# Designing an antibody against a DNA repair methyltransferase

The target is a methylated-DNA--[protein]-cysteine S-methyltransferase from Alcaligenaceae, possibly one domain of the full protein. Its site combines loops with parts of nearby helices, offering acidic side chains, exposed backbone and small hydrophobic patches.

Target sequence: MAIFLRTRDELAEYFDGTRQMFSVPLLLEGSAFQKKVWRALLDIPYGEYVSYGDIAVAVGMQRKHARPVGTAVGQNPITIIVPCHRVLAGSGRLNGYTGGLDRKLALLQREGFDLH

Starting antibody Fv: VH: QVQLQQSDAELVKPGASVKISCKASGYNPIGYRYHWAKQKPEQGLEWIGYILMRYGTIKYNEKFKGKATLTADKSSSTAYMQLNSLTSEDSAVYFCKRGRRSHWGQGTTLTVSS VL: DIQMTQSPASLSVSVGETVTITCRASENIHRNLAWYQQKQGKSPQLLVYAASRLADGVPSRFSGSGSGTQYSLKINSLQSEDFGSYYCQHYDLQSWTFGGGTRLEIK

Predicted structure:
């Protein structure tokens, strides 16, 4: 109960613009590779972004082999708090997002991006 | 708020190398880019490149490839820029900056003089 | 490579006047544009990001606007502390590009 209320309160603060970092503890369940990718996502700061190739290198893969990374990014079980919306194509384009590109764009715009 | 502290001014001879540091103090999430820029006296800003140490990316402005080498030390939250084969054209103030919206470092003045 | 053309190169104006500085990009930069103020001998300070968002602590007399390839910084009712140099900057994952700067001087 306390963790659920804390998570609700932190999300409300994020959406009203007063929180940029989440403090709730996370239990991330998945394959070892998925967890590596999701932990790399957690290091992307509010108002910043990286490419799928950047995540690939961070998890021990070559930059050109970003497709399995993109799959794992899309399988993120805790959107917003694990910030998969902060991952873009190397060109800066929105490529995809669980829950739709409109949601990804809205989250990025909240964080100070205007994207194409 | 993080502060970026750059190393002291340098006076060096042509042909030498110099290594400028940019240390982040305070809370410093590891996933930021550290950018470098050059400003000659009474002139504009020129982007050199960035290092994204958490994710293994280094990007250079093509003009500075071979001139600048960017490195970092994650454990000390310090970014470095080495400038090689110095000439008088390298005399400038060099700034570091973290991310898109953070403050700049205070600048490091480099004077290359015979 | 994206080119940023900033104008004017300099302005001589009085306290209380309104100033507009413009920046043109060589291609659509999708509002990924910042404005900086730099006082002589100091580092640049962020005024505006995402074309129109004021950075924390920046007075409301500053405003940014524009889209596509055309962007402006407006300073209403200039104060004595507003004199200095101003730079626009495009940013993305690949690179940064600065405009040539505008020096704003007391008439």
């Amino acid at each position: 109960m306390a963790i659920f209320l804390r998570t609700r309160d932190e999300l409300a603060e994020y959406f009203d613009g007063t929180r940029q970092m989440f403090s709730v503890p996370l239990l991330l369940e998945g394959s070892a590779f998925q967890k590596k990718v999701w932990r790399a996502l957690l290091d992307i700061p509010y108002g910043e972004y990286v490419s799928y190739g950047d995540i690939a290198v961070a998890v021990g893969m070559q930059r050109k082999h970003a497709r399995p990374v993109g799959t794992a990014v899309g399988q993120n079980p805790i959107t917003i708090i694990v910030p998969c919306h902060r991952v873009l194509a190397g060109s800066g384009r929105l490529n995809g997002y669980t829950g739709g590109l409109d949601r990804k764009l809205a989250l990025l715009q909240r964080e100070g991006f205007d994207l194409h | 708020q993080v502060q970026l502290q750059q190393s002291d001014a340098e006076l060096v001879k042509p042909g030498a190398s110099v290594k400028i540091s940019c240390k982040a103090s305070g809370y410093n999430p590891i996933g930021y880019r550290y950018h470098w820029a050059k400003q000659k006296p009474e002139q504009g800003l020129e982007w050199i490149g960035y290092i994204l140490m958490r994710y293994g990316t280094i990007k250079y402005n093509e003009k500075f490839k071979g001139k600048a080498t960017l490195t970092a030390d994650k454990s000390s939250s310090t970014a470095y820029m080495q400038l090689n084969s110095l000439t008088s054209e390298d005399s400038a103030v060099y700034f570091c900056k973290r991310g898109r919206r953070s403050h700049w470092g205070q600048g490091t003045t480099l004077t290359v003089s015979s | 490579d994206i080119q940023m053309t900033q104008s004017p190169a300099s302005l001589s104006v009085s306290v209380g006047e309104t100033v507009t500085i413009t920046c043109r990009a060589s291609e659509n930069i999708h509002r990924n544009l910042a404005w900086y103020q730099q006082k002589q001998g100091k580092s640049p300070q962020l005024l505006v990001y995402a074309a129109s968002r004021l950075a924390d602590g920046v007075p409301s007399r500053f405003s940014g606007s524009g889209s596509g390839t055309q962007y402006s910084l407006k300073i209403n009712s200039l104060q004595s502390e507003d004199f200095g140099s101003y730079y626009c900057q495009h940013y993305d994952l690949q690179s940064w590009t600065f405009g040539g700067g505008t020096r704003l001087e007391i008439k």

Antibody residues are marked HC (heavy chain) or LC (light chain), and unmarked residues belong to the target. Numbering runs sequentially along each chain. Every structure here, and every gain, loss or lack of change in binding, is computed rather than measured. Each mutant is made from the baseline, the best design so far, and compared with it.

## Exposed backbone and the area around E48

HC L52A with LC R53K greatly reduces predicted binding. LC R53 hydrogen-bonds to the backbones of Q109 and R110, whereas lysine reaches only Q109. The alanine loses leucine's glancing contact with V50 and D54. The antibody also shifts, and HC R33 loses its bond to the Y49 backbone, so the cost may extend beyond the edited positions.

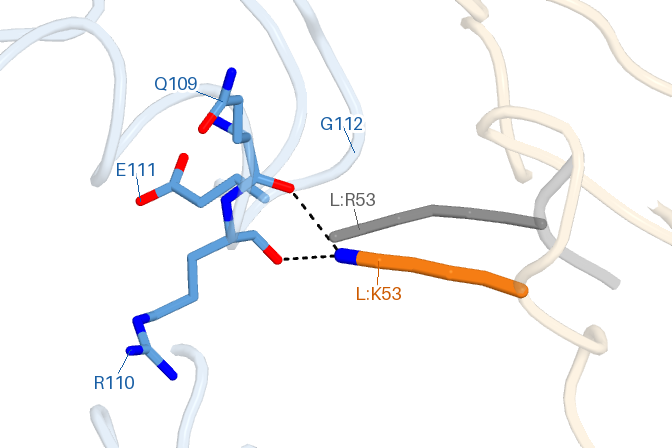
LC R53K near Q109 and R110, with the old side chain gray, the new one orange and target residues blue. Dashes in these pictures mark polar contacts in a single prediction; some don't hold up in repeat predictions, and the text doesn't count them.

HC Y27M/I30Y/R100T leaves predicted binding essentially unchanged. Methionine still rests against M21, but tyrosine loses isoleucine's contact with D43. Threonine gives up HC R100's hydrogen bonds to G47, E48 and G112 and its packing against F113. HC R33 may compensate by gaining a salt bridge and hydrogen bond to E48.

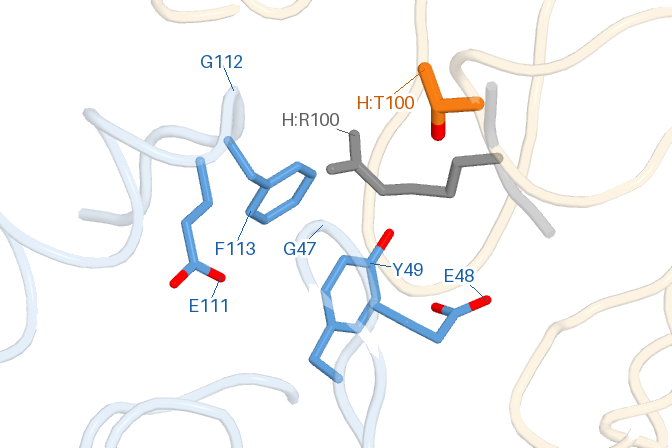
HC R100T beside target G47, E48, G112 and F113.

The calculation disfavors HC I30L/R33G. Leucine loses the D43 contact, and glycine loses the bond to the Y49 backbone. Since the previous mutant tolerates losing that D43 contact, removing the arginine is the likelier cause.

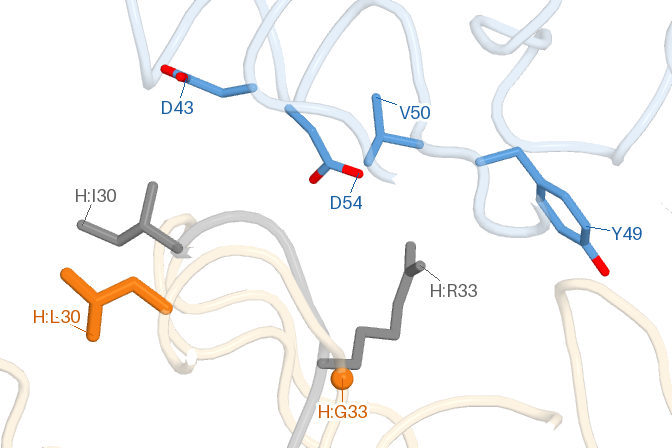
HC I30L/R33G with target D43, Y49, V50 and D54.

With HC I30T/R54K/R100L, predicted binding stays about level. Lysine preserves the salt bridge to D43, while neither threonine nor leucine holds a lasting contact. HC R33 again pairs with E48, apparently offsetting the loss of HC R100.

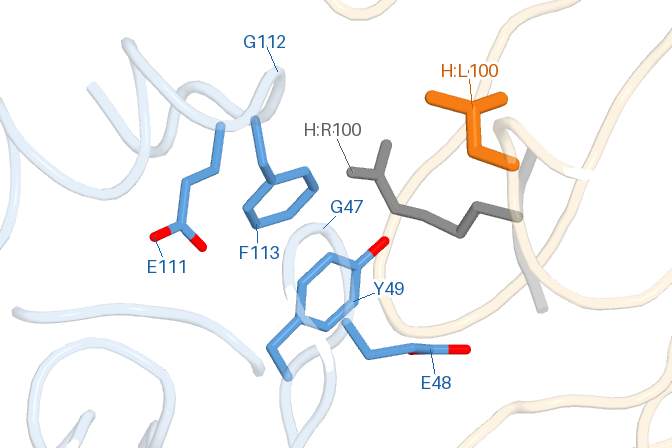
HC R100L beside target G47, E48, G112 and F113.

## The helical face and the loops around Y49

HC Y55T/G99K with LC R53D is strongly disfavored, and the antibody can no longer be placed reliably. In the baseline, HC Y55 lies against A40, D43, V50, D54, I55 and A58 and hydrogen-bonds to the backbones of A40 and I44. Threonine is probably too small to do this. However, the mutant also adds bulk near E48 and removes a hydrogen-bond donor facing Q109 and R110.

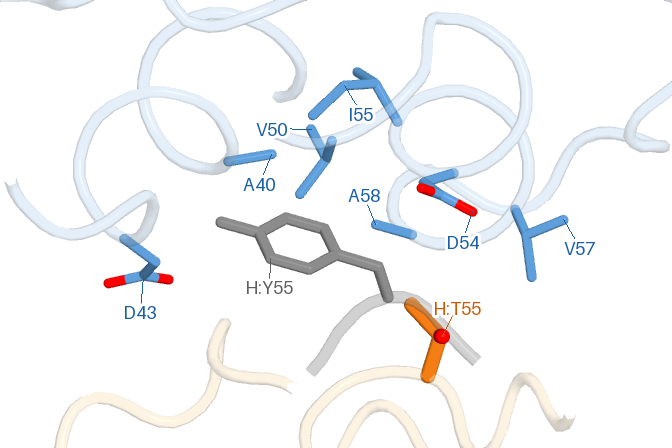
HC Y55T overlaid on the baseline pose, with target A40, V50, D54, I55 and A58.

Predicted binding is reduced by HC R54K with LC N32Q. Lysine keeps the D43 salt bridge, as it does in the earlier neutral mutant. Glutamine loses asparagine's bond to the D114 backbone, suggesting that one extra methylene puts the amide out of position.

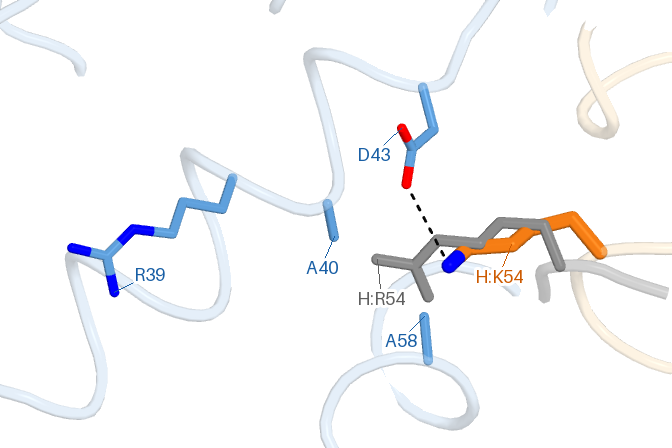
HC R54K near target R39, A40 and D43.

HC Y32F with LC L93Y makes little difference to predicted binding. Phenylalanine still covers P45 and E48, so the hydroxyl seems dispensable. LC Y93 stays against Y49 and trades V50 and L88 for S91 and G92, adding hydrogen bonds to Y49 and S91. New contacts need not bring a net gain.

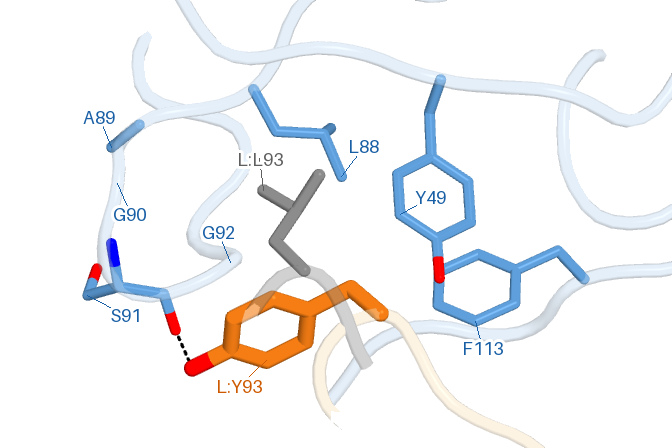
LC L93Y among target Y49, L88, S91 and G92.

LC R53S/Y91T/Q94H is neutral in the calculation. Serine drops the bonds to Q109 and R110, threonine only grazes Y49, and histidine retains the bond to the G90 backbone. LC R53 thus looks replaceable here, although a new bond from HC R101 to the E111 backbone may cushion its loss.

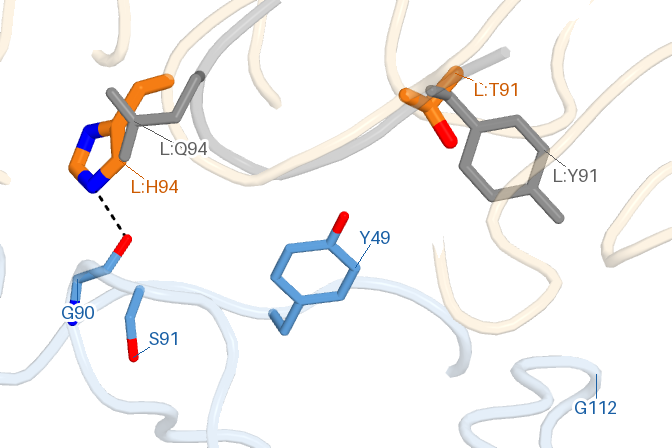
LC Y91T/Q94H with target Y49, G90, S91 and G112.

HC R54T with LC L93D reduces predicted binding. Threonine loses the D43 salt bridge, and aspartate keeps Y49 but lets go of V50 and L88. A carboxylate is probably a poor match for that hydrophobic patch, though either edit could contribute.

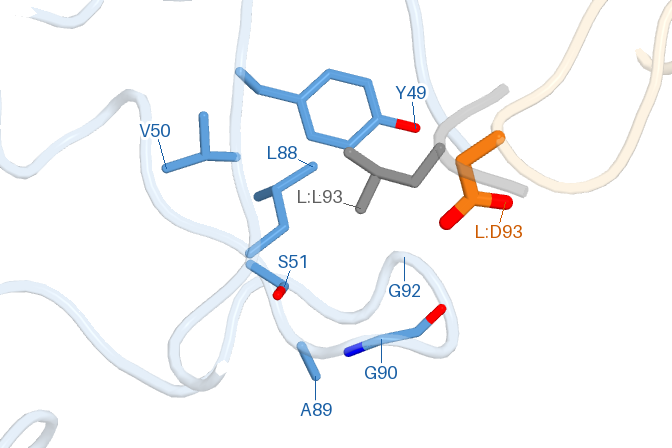
LC L93D near target Y49, V50 and L88.

## The surfaces around D54 and G112

For HC T57E with LC A50D, predicted binding is sharply reduced, and no dependable bound arrangement emerges. In the baseline, HC T57 hydrogen-bonds to D54 and R63, and LC A50 sits against G112. Both edits bring larger, negative side chains toward an acidic surface, making repulsion or crowding plausible.

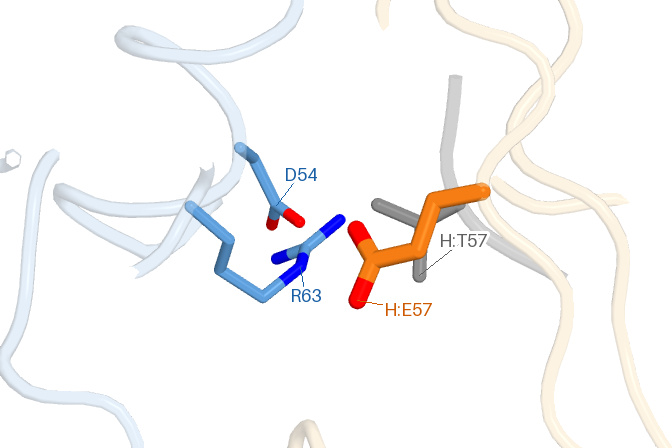
HC T57E overlaid on the baseline pose, with target D54 and R63.

Predicted binding is about the same with HC I30V/R100Y. Valine keeps the D43 contact. Tyrosine lies against G47 and G112 and bonds to the backbones of E111 and G112, while HC R33 once more pairs with E48. HC position 100 appears to accept very different side chains.

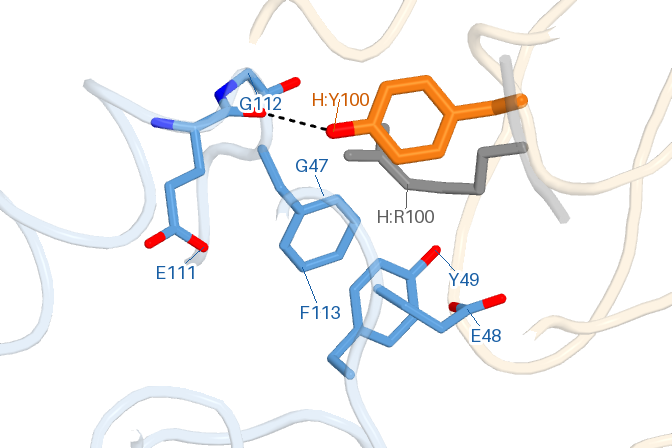
HC R100Y beside target G47, E111 and G112.

The calculation strongly disfavors HC Y55R/R101Y with LC R53S and yields no trustworthy complex. HC R101 only brushes Y46 and E111 in the baseline, and LC R53S is tolerated in an earlier mutant. Suspicion therefore falls on HC Y55R, whose flexible, charged chain is unlikely to reproduce the ring's broad packing.

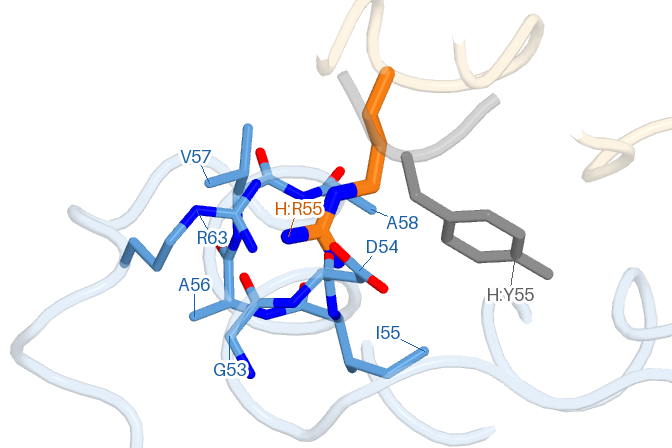
HC Y55R overlaid on the baseline pose, with target D54, I55, A58 and R63.

HC R54Y with LC L93Y/Q94M leaves predicted binding roughly unchanged. The D43 salt bridge and G90 hydrogen bond disappear. In possible compensation, LC Y93 bonds to Y49 and S91, and the backbones of HC G31 and HC Y55 bond to D43 and R63, respectively.

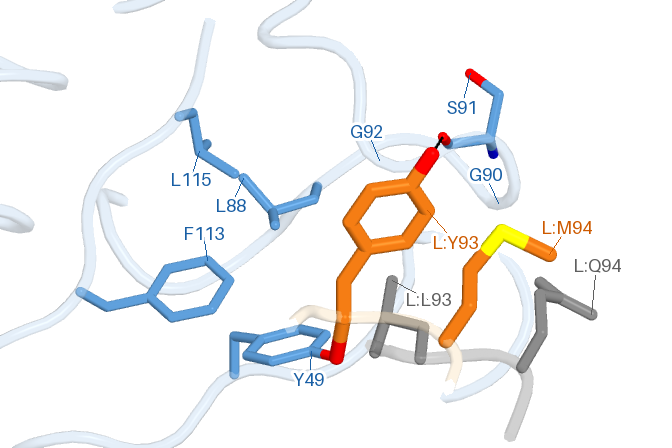
LC L93Y/Q94M with target Y49, G90, S91 and G92.

HC R33H/R54Y/G99N brings a large reduction in predicted binding. Histidine loses the bond to the Y49 backbone, tyrosine touches D43 without a salt bridge, and asparagine finds no stable partner. The antibody moves, separating HC T57 from D54 and R63. Removing two arginines from an interface with an acidic target may be too much to absorb.

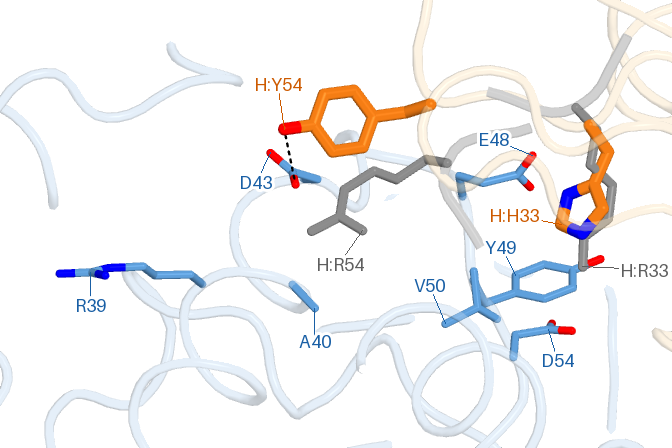
HC R33H/R54Y with target D43, E48, Y49 and D54.

## The C-terminal stretch and the edge at D43

HC R101Y with LC Q94E improves predicted binding and replaces the starting design as the baseline. Where arginine only skims the target, tyrosine hydrogen-bonds to the backbones of E111 and G112. HC R33 gains the E48 salt bridge, while HC R100 loses its bonds to E48 and G112. Glutamate gives up the G90 bond, so tyrosine seems the likelier contributor, though neither edit is tested alone.

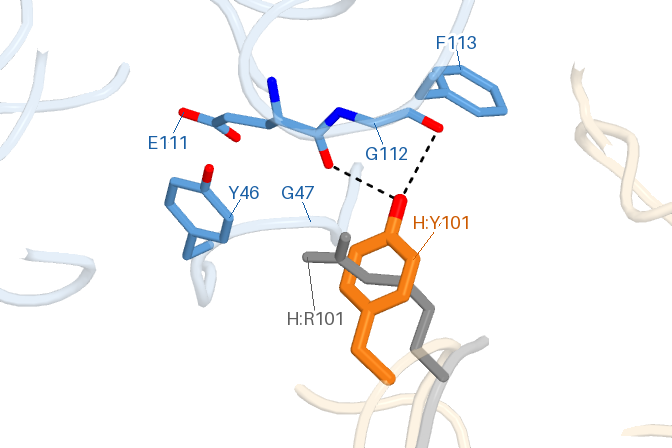
HC R101Y near target Y46, E111 and G112.

HC G31S with LC H30K is favored by the calculation, and both edits carry forward. Serine turns glycine's marginal contact into a hydrogen bond to the D43 backbone and packing against P45. Lysine lies against D114 and H116, as histidine does in the baseline, and its charge may suit D114. These features seem to outweigh the lost bonds from HC T57 to R63 and HC Y101 to G112.

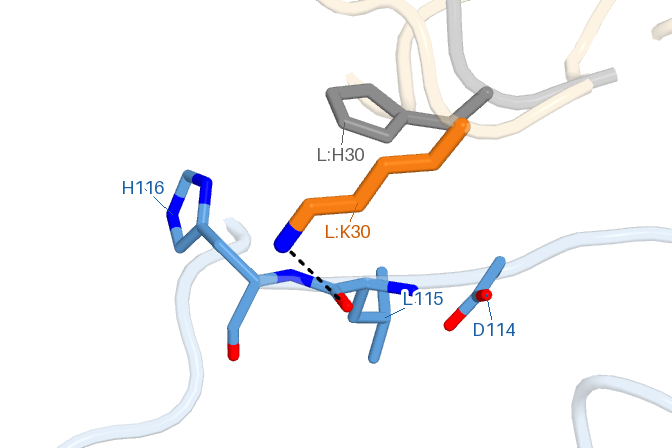
LC H30K beside target D114, L115 and H116.

With HC P29D/R100Y/Y101F, predicted binding is improved, and all three edits join the baseline. Hydrogen bonds to the G47 and E111 backbones give way to packing: HC Y100 meets E48 and F113, and HC F101 meets G47, G112 and F113. Glycines leave the backbone accessible, which probably suits flat rings. HC D29 makes no lasting contact, but neighboring HC N28 gains a bond to the D43 backbone, so an indirect effect is possible.

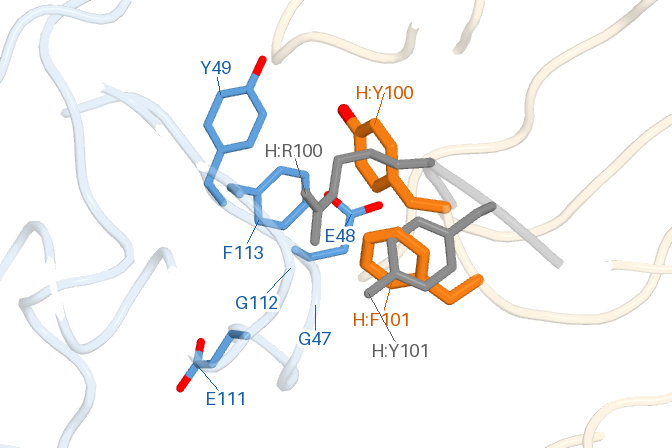
HC R100Y/Y101F with target G47, E48, G112 and F113.

## The interface as a whole

This last baseline is the best design overall, with a confidently modelled interface and greatly improved predicted binding over the start. It carries HC P29D/G31S/R100Y/R101F and LC H30K/Q94E.

Final sequences: VH: QVQLQQSDAELVKPGASVKISCKASGYNDISYRYHWAKQKPEQGLEWIGYILMRYGTIKYNEKFKGKATLTADKSSSTAYMQLNSLTSEDSAVYFCKRGYFSHWGQGTTLTVSS VL: DIQMTQSPASLSVSVGETVTITCRASENIKRNLAWYQQKQGKSPQLLVYAASRLADGVPSRFSGSGSGTQYSLKINSLQSEDFGSYYCQHYDLESWTFGGGTRLEIK

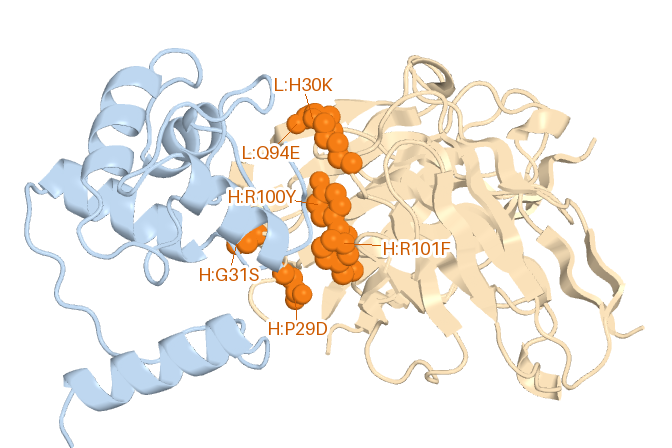
The final complex, with the target pale blue, the antibody pale orange and side chains that differ from the start as orange spheres.

The predictions favor an aromatic ring at HC 101 against G47, G112 and F113, with tyrosine accepted at the more permissive HC 100. They also favor keeping tyrosine at HC 55 against V50, D54 and A58, arginine at HC 33 for E48 and Y49, and a small hydroxyl-bearing side chain at HC 57 for D54. Near D43, the favored designs have serine at HC 31 and a positive charge at HC 54, although that charge can be spared in one combination.

On the light chain, the predictions favor asparagine at LC 32 and lysine at LC 30 beside D114, and leucine or tyrosine at LC 93 against Y49. They argue against acids at HC 57, LC 50 and LC 93, a longer amide at LC 32, and removing HC Y55 or HC R33. Because every mutant combines edits, each of these preferences remains an inference.